The target is an anti-sigma factor antagonist from Streptomycetaceae.

Target sequence: MFSDTDSITLTDVVQTQGCAMLRVAGKLDVSTEQQLQEHAGTLVDAGHHHLVLDLTALAFCDSRGLNCLLSLNWLCQRFNGELLLAAVGNRVLQMLALTGTQHVFRCYPTPGAALAAVPPEHRPVWPPTG

Starting minibinder sequence: SPKETIVQIVKDIEKTLEKLKDLSLEDLEFLLAGLKQLYDIMEKFFGASKEPKELYERVKKILEKRIPIQKKIEAAQ

Modelled complex:
Amino acid sequence: MFSDTDSITLTDVVQTQGCAMLRVAGKLDVSTEQQLQEHAGTLVDAGHHHLVLDLTALAFCDSRGLNCLLSLNWLCQRFNGELLLAAVGNRVLQMLALTGTQHVFRCYPTPGAALAAVPPEHRPVWPPTG
Amino acid sequence: SPKETIVQIVKDIEKTLEKLKDLSLEDLEFLLAGLKQLYDIMEKFFGASKEPKELYERVKKILEKRIPIQKKIEAAQ
Repeated sequence: MFSDTDSITLTDVVQTQGCAMLRVAGKLDVSTEQQLQEHAGTLVDAGHHHLVLDLTALAFCDSRGLNCLLSLNWLCQRFNGELLLAAVGNRVLQMLALTGTQHVFRCYPTPGAALAAVPPEHRPVWPPTG
Repeated sequence: SPKETIVQIVKDIEKTLEKLKDLSLEDLEFLLAGLKQLYDIMEKFFGASKEPKELYERVKKILEKRIPIQKKIEAAQ
């Protein structure tokens, strides 16, 4: 039963051997960041070292959320991969500017643009056919 | 490296505070909370060292001084 307004919904959108795209919806804060960290950690451990986060439906992110993204970026880099952020909202862009971290993250306007930046040998077919 | 990235973020927060004198209470509180968490991460994983601690304390002091002032400004509105 899910009635908590401080929730996060994580959806696995597409995966290849070396890449995964994860849609993040809802709030990314102290109450939800562990769920993202654990889910993304599982993906990276399974070999998906290029991790695309689709932030289209991310409604809220605070300093704990930003630091969660930094930690995931470092995790991917440890495995010679990369965290890629797609459809970053205006508030998160402002947070990046305030902290000078806009150059730390690879930000893309759309999920397709982010996936196009993944090395070709790991890049999923996008959009999905079918 | 994560340590170098954290140090650079703290330096960039300091520059933001020097450049932008009229940041909202929301932005100032965001910066202070982020600063504290980043320092906790650095200390936990990389150990305490004098130079990063001094940098952290300097930026924290700036934020702690500005927040009460901004609270009064926004309360008067």

All structures and effects on binding described here are computed, not measured.

## Thr5→Gln + Asp12→Ser

Thr5→Gln + Asp12→Ser, both in the binder's first helix, is expected to enhance affinity over the starting design. Thr5 rests against the target's Trp74, whereas the longer glutamine hydrogen-bonds to it and reaches the target's Val104. Ser12 largely gives up the contact Asp12 makes with target Gly100. The new hydrogen bond is a plausible source of the gain, but the changes are not tested apart. Both carry forward as the baseline.

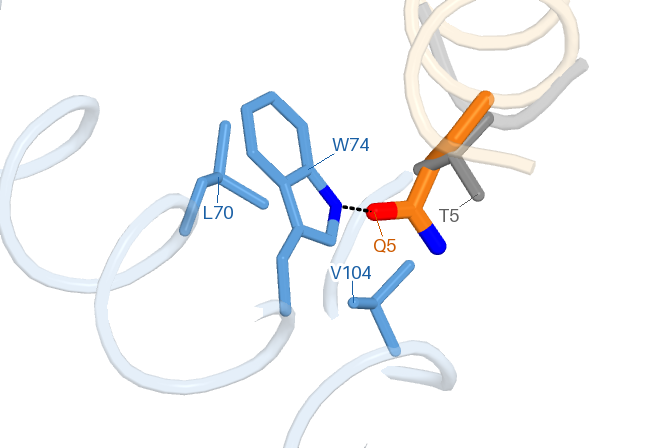
Thr5→Gln near target Leu70, Trp74 and Val104, with the old side chain gray, the new one orange and target residues blue. Dashes in these pictures mark polar contacts in a single prediction; the description keeps to bonds found in a majority of the models.

## Ile13→Ala + Phe30→Met

With Ile13→Ala + Phe30→Met, the variant is predicted to bind far more weakly. In the baseline, Ile13 meets target Thr99, while Phe30, on the binder's second helix, lies in a target patch that includes Leu66, Met95 and Leu98. The variant cannot be placed reliably on the target, so lost hydrophobic packing is only an inference from the old contacts.

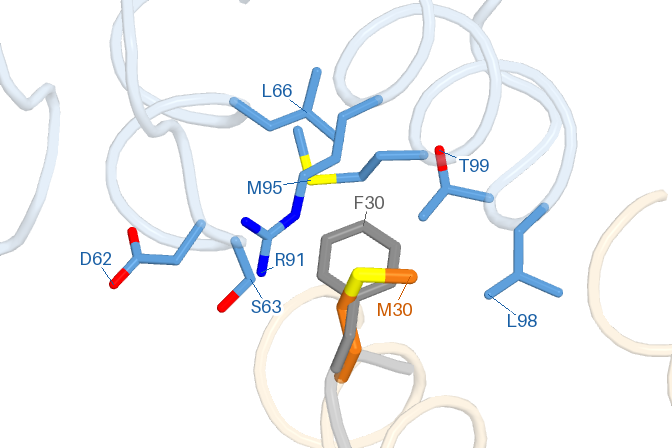
Phe30→Met among target Leu66, Met95, Leu98 and Thr99.

## Leu31→Met

Leu31→Met is expected to reduce affinity. Either side chain reaches from the second helix to target Leu98, so the contacts do not explain the loss. Branched leucine may simply fit better than the more flexible methionine.

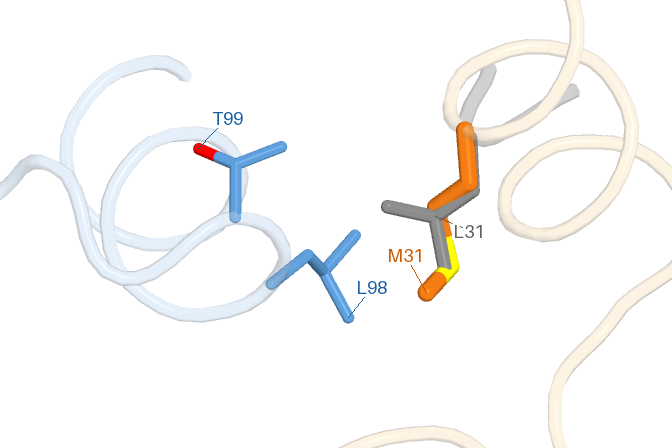
Leu31→Met beside target Leu98 and Thr99.

## Leu23→Trp + Gln37→His

On making Leu23→Trp + Gln37→His, the modelled interface deteriorates. Trp23, in a binder loop, leans on target Leu98, which leucine only grazes. On the second helix, His37 hydrogen-bonds to target Arg64 and Asn67, where glutamine bonds to Ser63 and Asn67. The backbone of binder Gly34 also gains a bond to Asn67, so the contacts offer no clear reason for the decline.

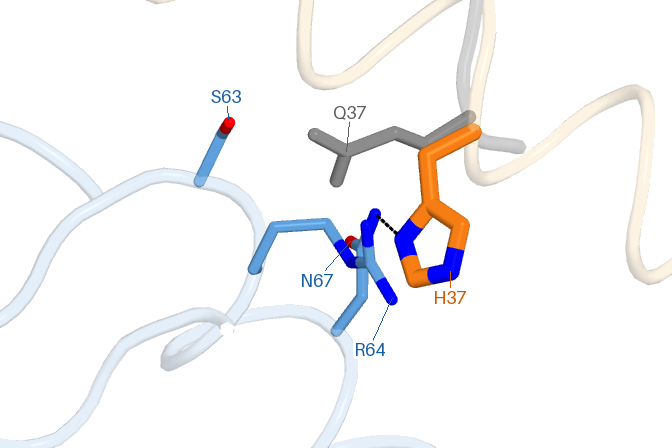
Gln37→His facing target Ser63, Arg64 and Asn67.

## Gly34→Phe

The Gly34→Phe variant is predicted to bind more tightly. Glycine leaves this part of the second helix almost clear of the target, whereas the phenyl ring reaches target Ser63, Leu66, Asn67 and Thr99. Filling that space probably outweighs the loss of the binder's Gln37 hydrogen bond and Leu38 contact with Asn67, and replacing glycine may also steady the helix. Phe34 joins Gln5 and Ser12 in the baseline.

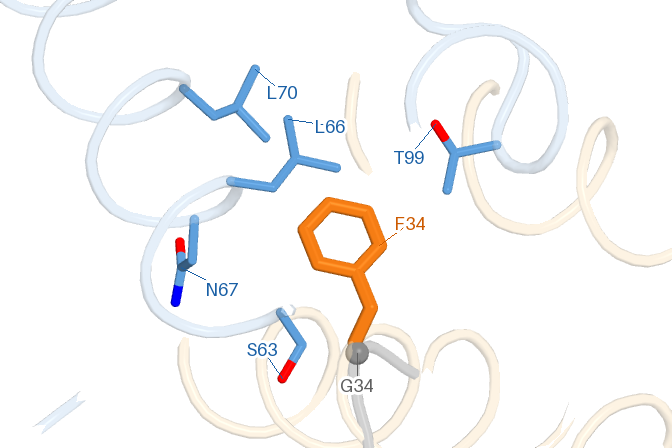
Gly34→Phe amid target Ser63, Leu66, Asn67 and Thr99.

## Gln5→His + Asp27→Ile

Gln5→His + Asp27→Ile is expected to reduce affinity. Histidine keeps the hydrogen bond to target Trp74 and the contact with Val104. On the second helix, Ile27 still touches target Leu98 but cannot replace aspartate's salt bridge to Arg91 or its hydrogen bond to Gln94. Those polar losses look like the likelier cause.

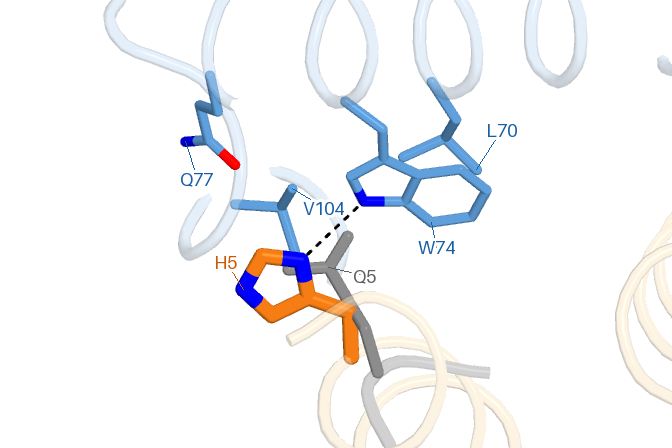
Gln5→His near target Trp74, Gln77 and Val104.

## Thr16→Ile + Gln37→Ser

With Thr16→Ile + Gln37→Ser, the modelled interface deteriorates sharply. The hydroxyl of Thr16, on the first helix, bonds to the backbone of target Leu98, and isoleucine keeps only the nonpolar contact. The short Ser37 bonds to target Asn67 but lets go of Ser63 and Arg64. Binder Glu26 also loses its salt bridge to target Arg91, so several losses may add up.

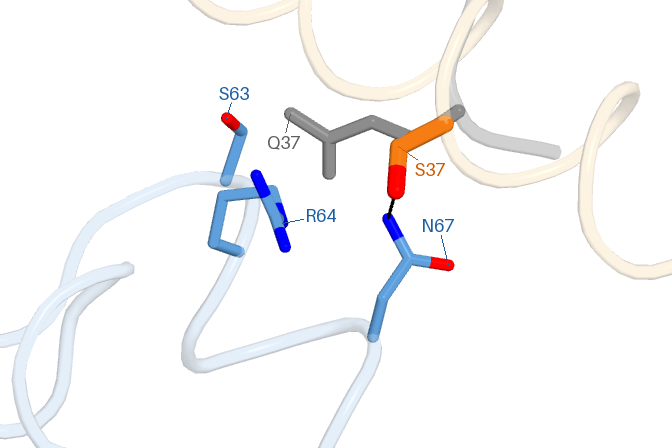
Gln37→Ser opposite target Ser63, Arg64 and Asn67.

## Gln5→Val + Ile13→Gln

The variant carrying Gln5→Val + Ile13→Gln is predicted to bind much more weakly. Valine retains target Val104 but cannot hydrogen-bond to Trp74. Gln13 still meets target Thr99, though with a polar amide where there was hydrocarbon. Nearby, binder Thr16 loses its hold on target Leu98, suggesting that the first helix sits differently.

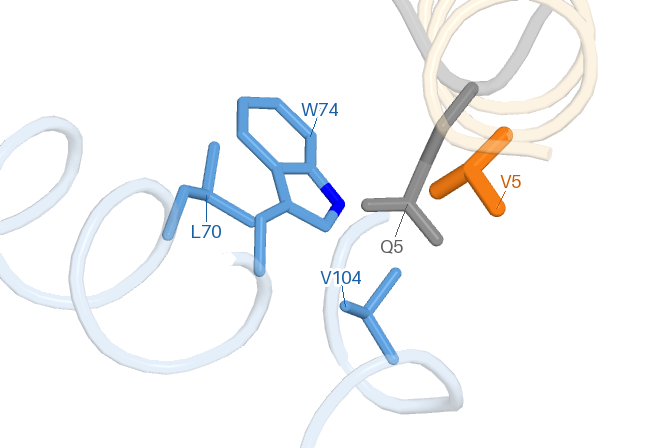
Gln5→Val beside target Leu70, Trp74 and Val104.

## Leu23→Met + Phe34→Arg

Leu23→Met + Phe34→Arg is expected to reduce affinity greatly. Met23, like leucine, only brushes target Leu98. Arg34 hydrogen-bonds to target Ser63 and stays against Leu66, but loses the ring's contacts with Asn67 and Thr99. Drawing a charge out of water into a partly nonpolar site probably costs more than the new bonds return.

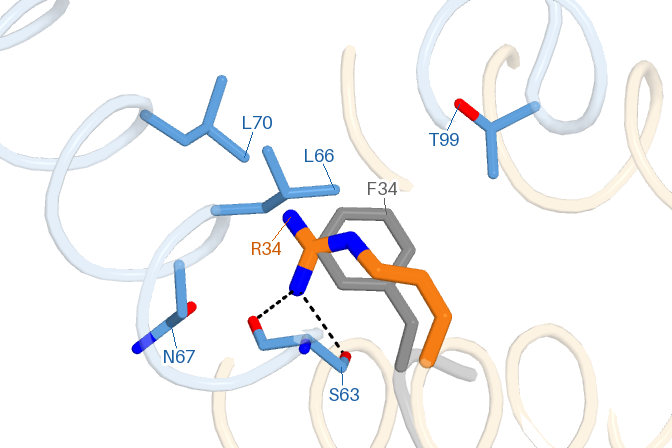
Phe34→Arg among target Ser63, Leu66, Asn67 and Thr99.

## Asp27→Tyr + Phe34→Leu

For Asp27→Tyr + Phe34→Leu, the prediction is weaker binding. Tyr27 preserves a hydrogen bond to target Gln94 but has no charge to pair with Arg91. Leu34 remains against target Leu66 and Thr99 while falling short of Ser63 and Asn67. Either the missing salt bridge or the smaller footprint could be responsible.

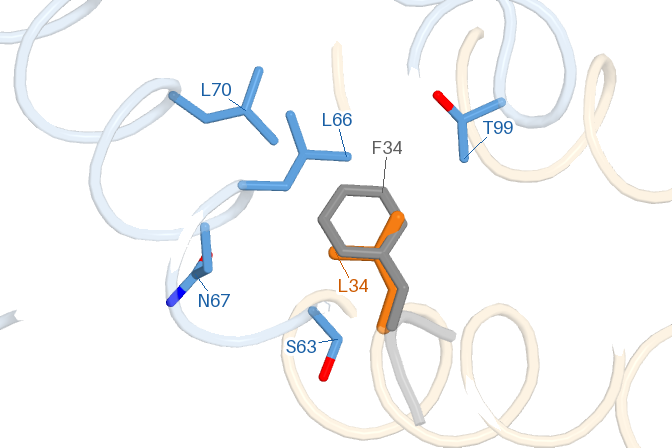
Phe34→Leu facing target Ser63, Leu66, Asn67 and Thr99.

## Pro2→Arg + Glu26→Asp

Pro2→Arg + Glu26→Asp leaves predicted affinity about the same. At the start of the first helix, Arg2 keeps proline's contact with target Trp74, although it approaches the like-charged Arg78. The shorter Asp26 loses the salt bridge to target Arg91, which suggests that this pairing is dispensable while binder Asp27 supplies its own. Neither change is kept.

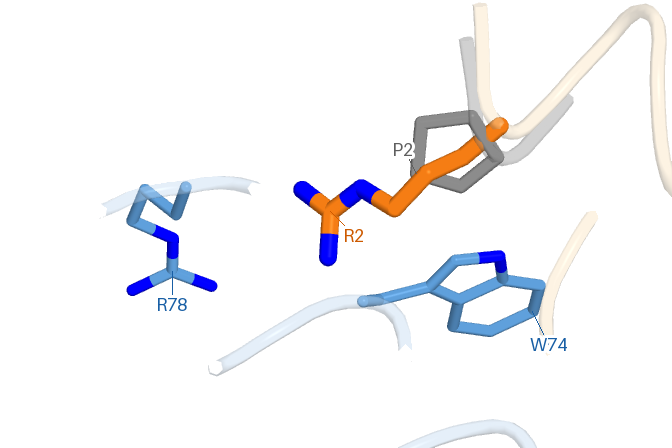
Pro2→Arg near target Trp74 and Arg78.

## Leu23→Met

Leu23→Met alone is expected to leave affinity essentially unchanged, and the baseline stands. Both side chains merely skim target Leu98 from the binder's loop. This points to Phe34→Arg as the damaging change in the earlier pair.

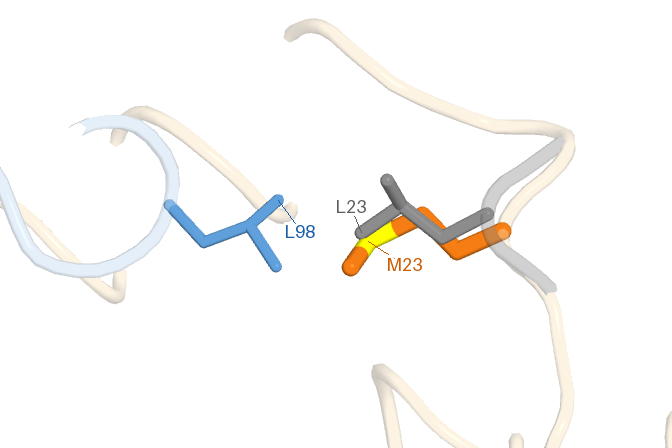
Leu23→Met beside target Leu98.

## Ile13→His + Phe30→Leu

With Ile13→His + Phe30→Leu, the modelled interface deteriorates badly. His13 adds a hydrogen bond to the backbone of target Thr99, but binder Thr16 disengages from target Leu98. Leu30 keeps target Ser63 and Met95 while losing Asp62, Leu66 and Thr99. Leucine seems too small to span this patch, though histidine may share the blame.

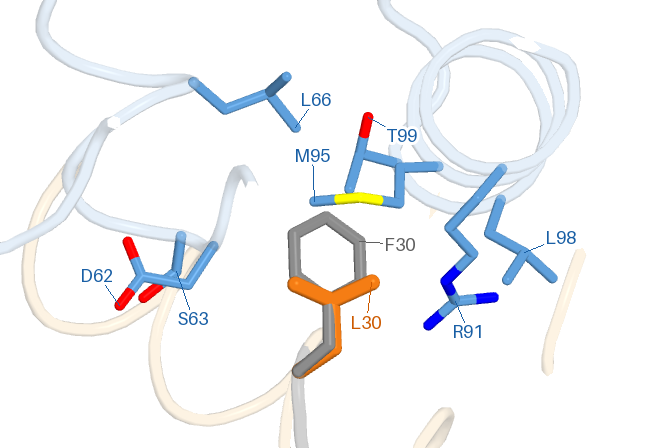
Phe30→Leu amid target Asp62, Ser63, Leu66, Met95 and Thr99.

## Phe34→Trp

The Phe34→Trp variant is predicted to bind far more weakly. The indole leaves target Ser63, reaches Leu70 and Thr101, and hydrogen-bonds to the Thr99 backbone. Elsewhere, however, binder Thr16 loses both its bond and its packing with target Leu98. The larger ring may force the helices to shift, gaining local contacts at the expense of the overall fit.

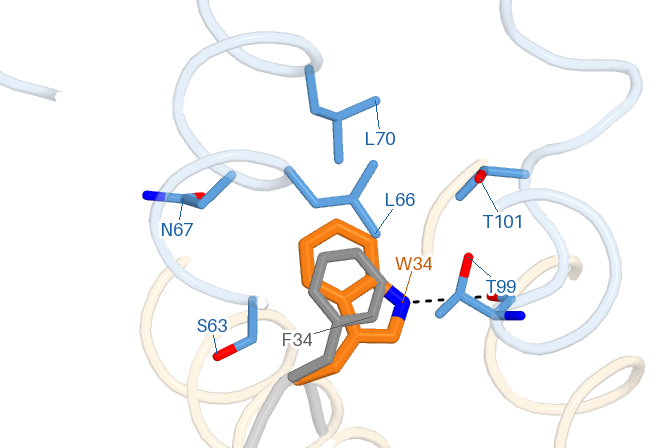
Phe34→Trp among target Leu66, Asn67, Leu70, Thr99 and Thr101.

## Gln5→Trp + Ile13→Ser

Gln5→Trp + Ile13→Ser is expected to reduce affinity substantially. Trp5 touches target Val104 without glutamine's hydrogen bond to Trp74, and the small, polar Ser13 scarcely reaches target Thr99. The first helix probably suffers from losing polar and nonpolar support together.

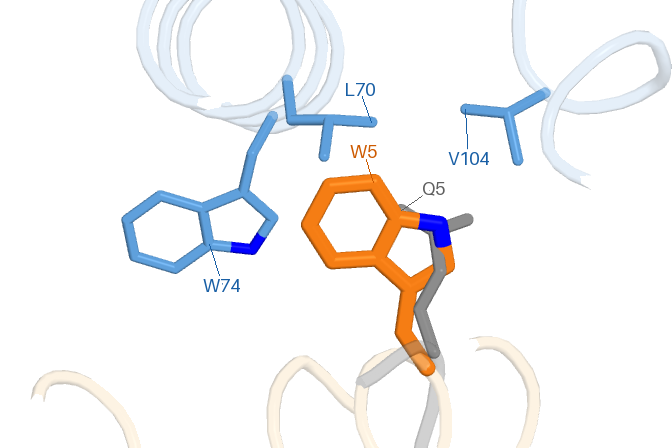
Gln5→Trp near target Leu70, Trp74 and Val104.

## Gln5→Arg + Gln37→Asn

Combining Gln5→Arg + Gln37→Asn gives a variant predicted to bind more weakly. Arg5 bonds to target Gln77, leaving Trp74 and Val104, and binder Pro2 also comes off Trp74. Asn37, a methylene shorter than glutamine, touches target Arg64 and Asn67 but no longer bonds to Ser63. The new contacts apparently do not make up for the old.

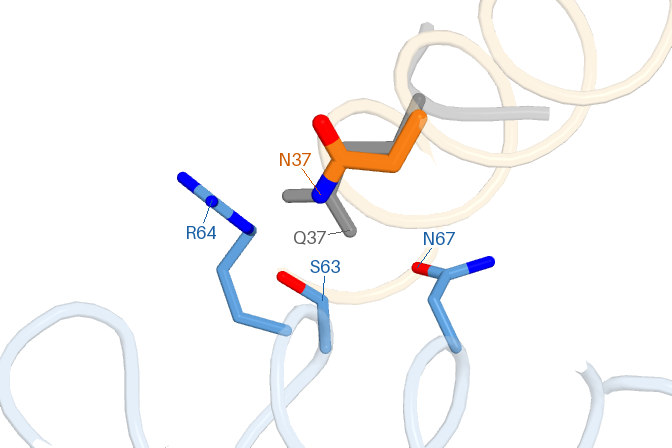
Gln37→Asn facing target Ser63, Arg64 and Asn67.

## Ile9→Asn + Phe34→Tyr

With Ile9→Asn + Phe34→Tyr, the modelled interface deteriorates severely. Ile9, on the first helix, nestles against target Leu70 and Thr101, whereas asparagine makes almost no contact. The binder's Gln5 and Ile6 also lose target Trp74, as though this end of the helix loosens. Tyr34 keeps target Leu66 and Thr99 and exchanges Ser63 and Asn67 for Leu70, but its own effect cannot be separated out.

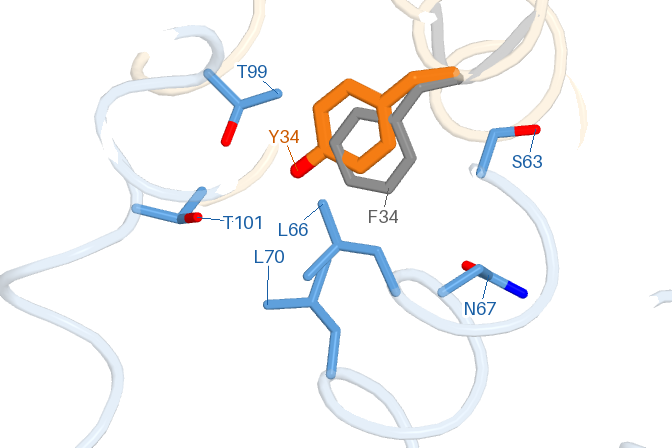
Phe34→Tyr beside target Leu66, Leu70 and Thr99.

## Gln37→Met

The Gln37→Met variant is predicted to bind about as tightly as the baseline and is not adopted. Methionine gives up the hydrogen bond to target Ser63 but lies along Ser63, Arg64 and Asn67. A side chain of similar length can apparently replace that bond with packing.

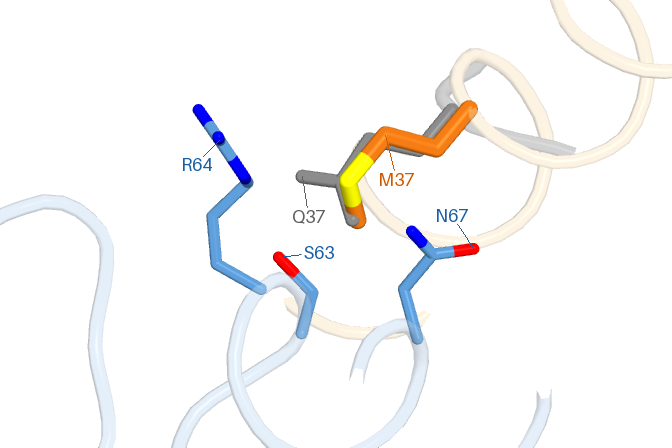
Gln37→Met alongside target Ser63, Arg64 and Asn67.

## Ile13→Tyr + Phe30→Val

Ile13→Tyr + Phe30→Val is expected to reduce affinity by a wide margin. Val30 hardly reaches the target surface that phenylalanine covers. The bulky Tyr13 stays on target Thr99, but binder Thr16 again parts from target Leu98. An underfilled site at position 30 and crowding at position 13 could both contribute.

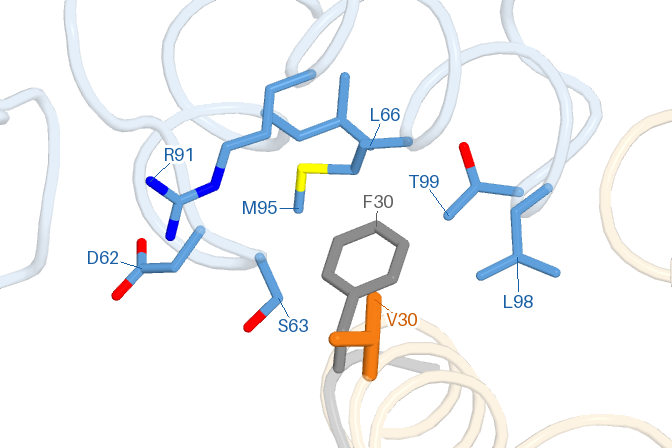
Phe30→Val opposite target Ser63, Leu66, Met95 and Thr99.

## The best design and what the predictions favor

The best design carries Thr5→Gln + Asp12→Ser + Gly34→Phe. It is predicted to bind much more tightly than the start, and its interface is modelled with confidence.

Final sequence: SPKEQIVQIVKSIEKTLEKLKDLSLEDLEFLLAFLKQLYDIMEKFFGASKEPKELYERVKKILEKRIPIQKKIEAAQ

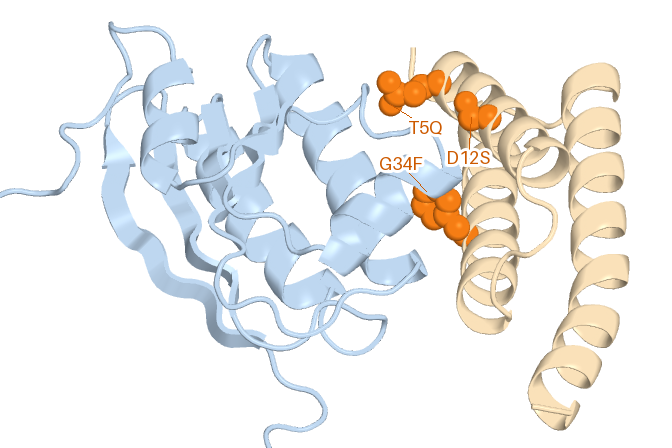
The whole final complex, with the target pale blue, the binder pale orange and the side chains that differ from the start as orange spheres.

The predictions favor a hydrophobic center built on the binder's Phe30 and Phe34, covering the target around Ser63, Leu66, Met95 and Thr99. The evidence is cleanest at position 34, where phenylalanine beats both glycine and tryptophan in single changes, and arginine appears very costly. Binder Ile9 and Ile13 extend the nonpolar surface. Variants replacing either of them or Phe30 fare far worse, although each carries a second change. At position 31, leucine is preferred to methionine.

Around this center, the models favor well-placed polar groups on the binder: the Gln5 amide at target Trp74, the Thr16 hydroxyl at the backbone of target Leu98, and the Asp27 carboxylate at target Arg91 and Gln94. These preferences also rest on paired changes, as does keeping Ser12. Binder position 37 accepts a long glutamine or methionine, and positions 2, 23 and 26 appear to tolerate some variation.

The predictions argue against shrinking the central side chains, putting charged or polar groups among them, or adding bulk that disturbs neighboring hydrogen bonds, even when the new residue makes more contact itself.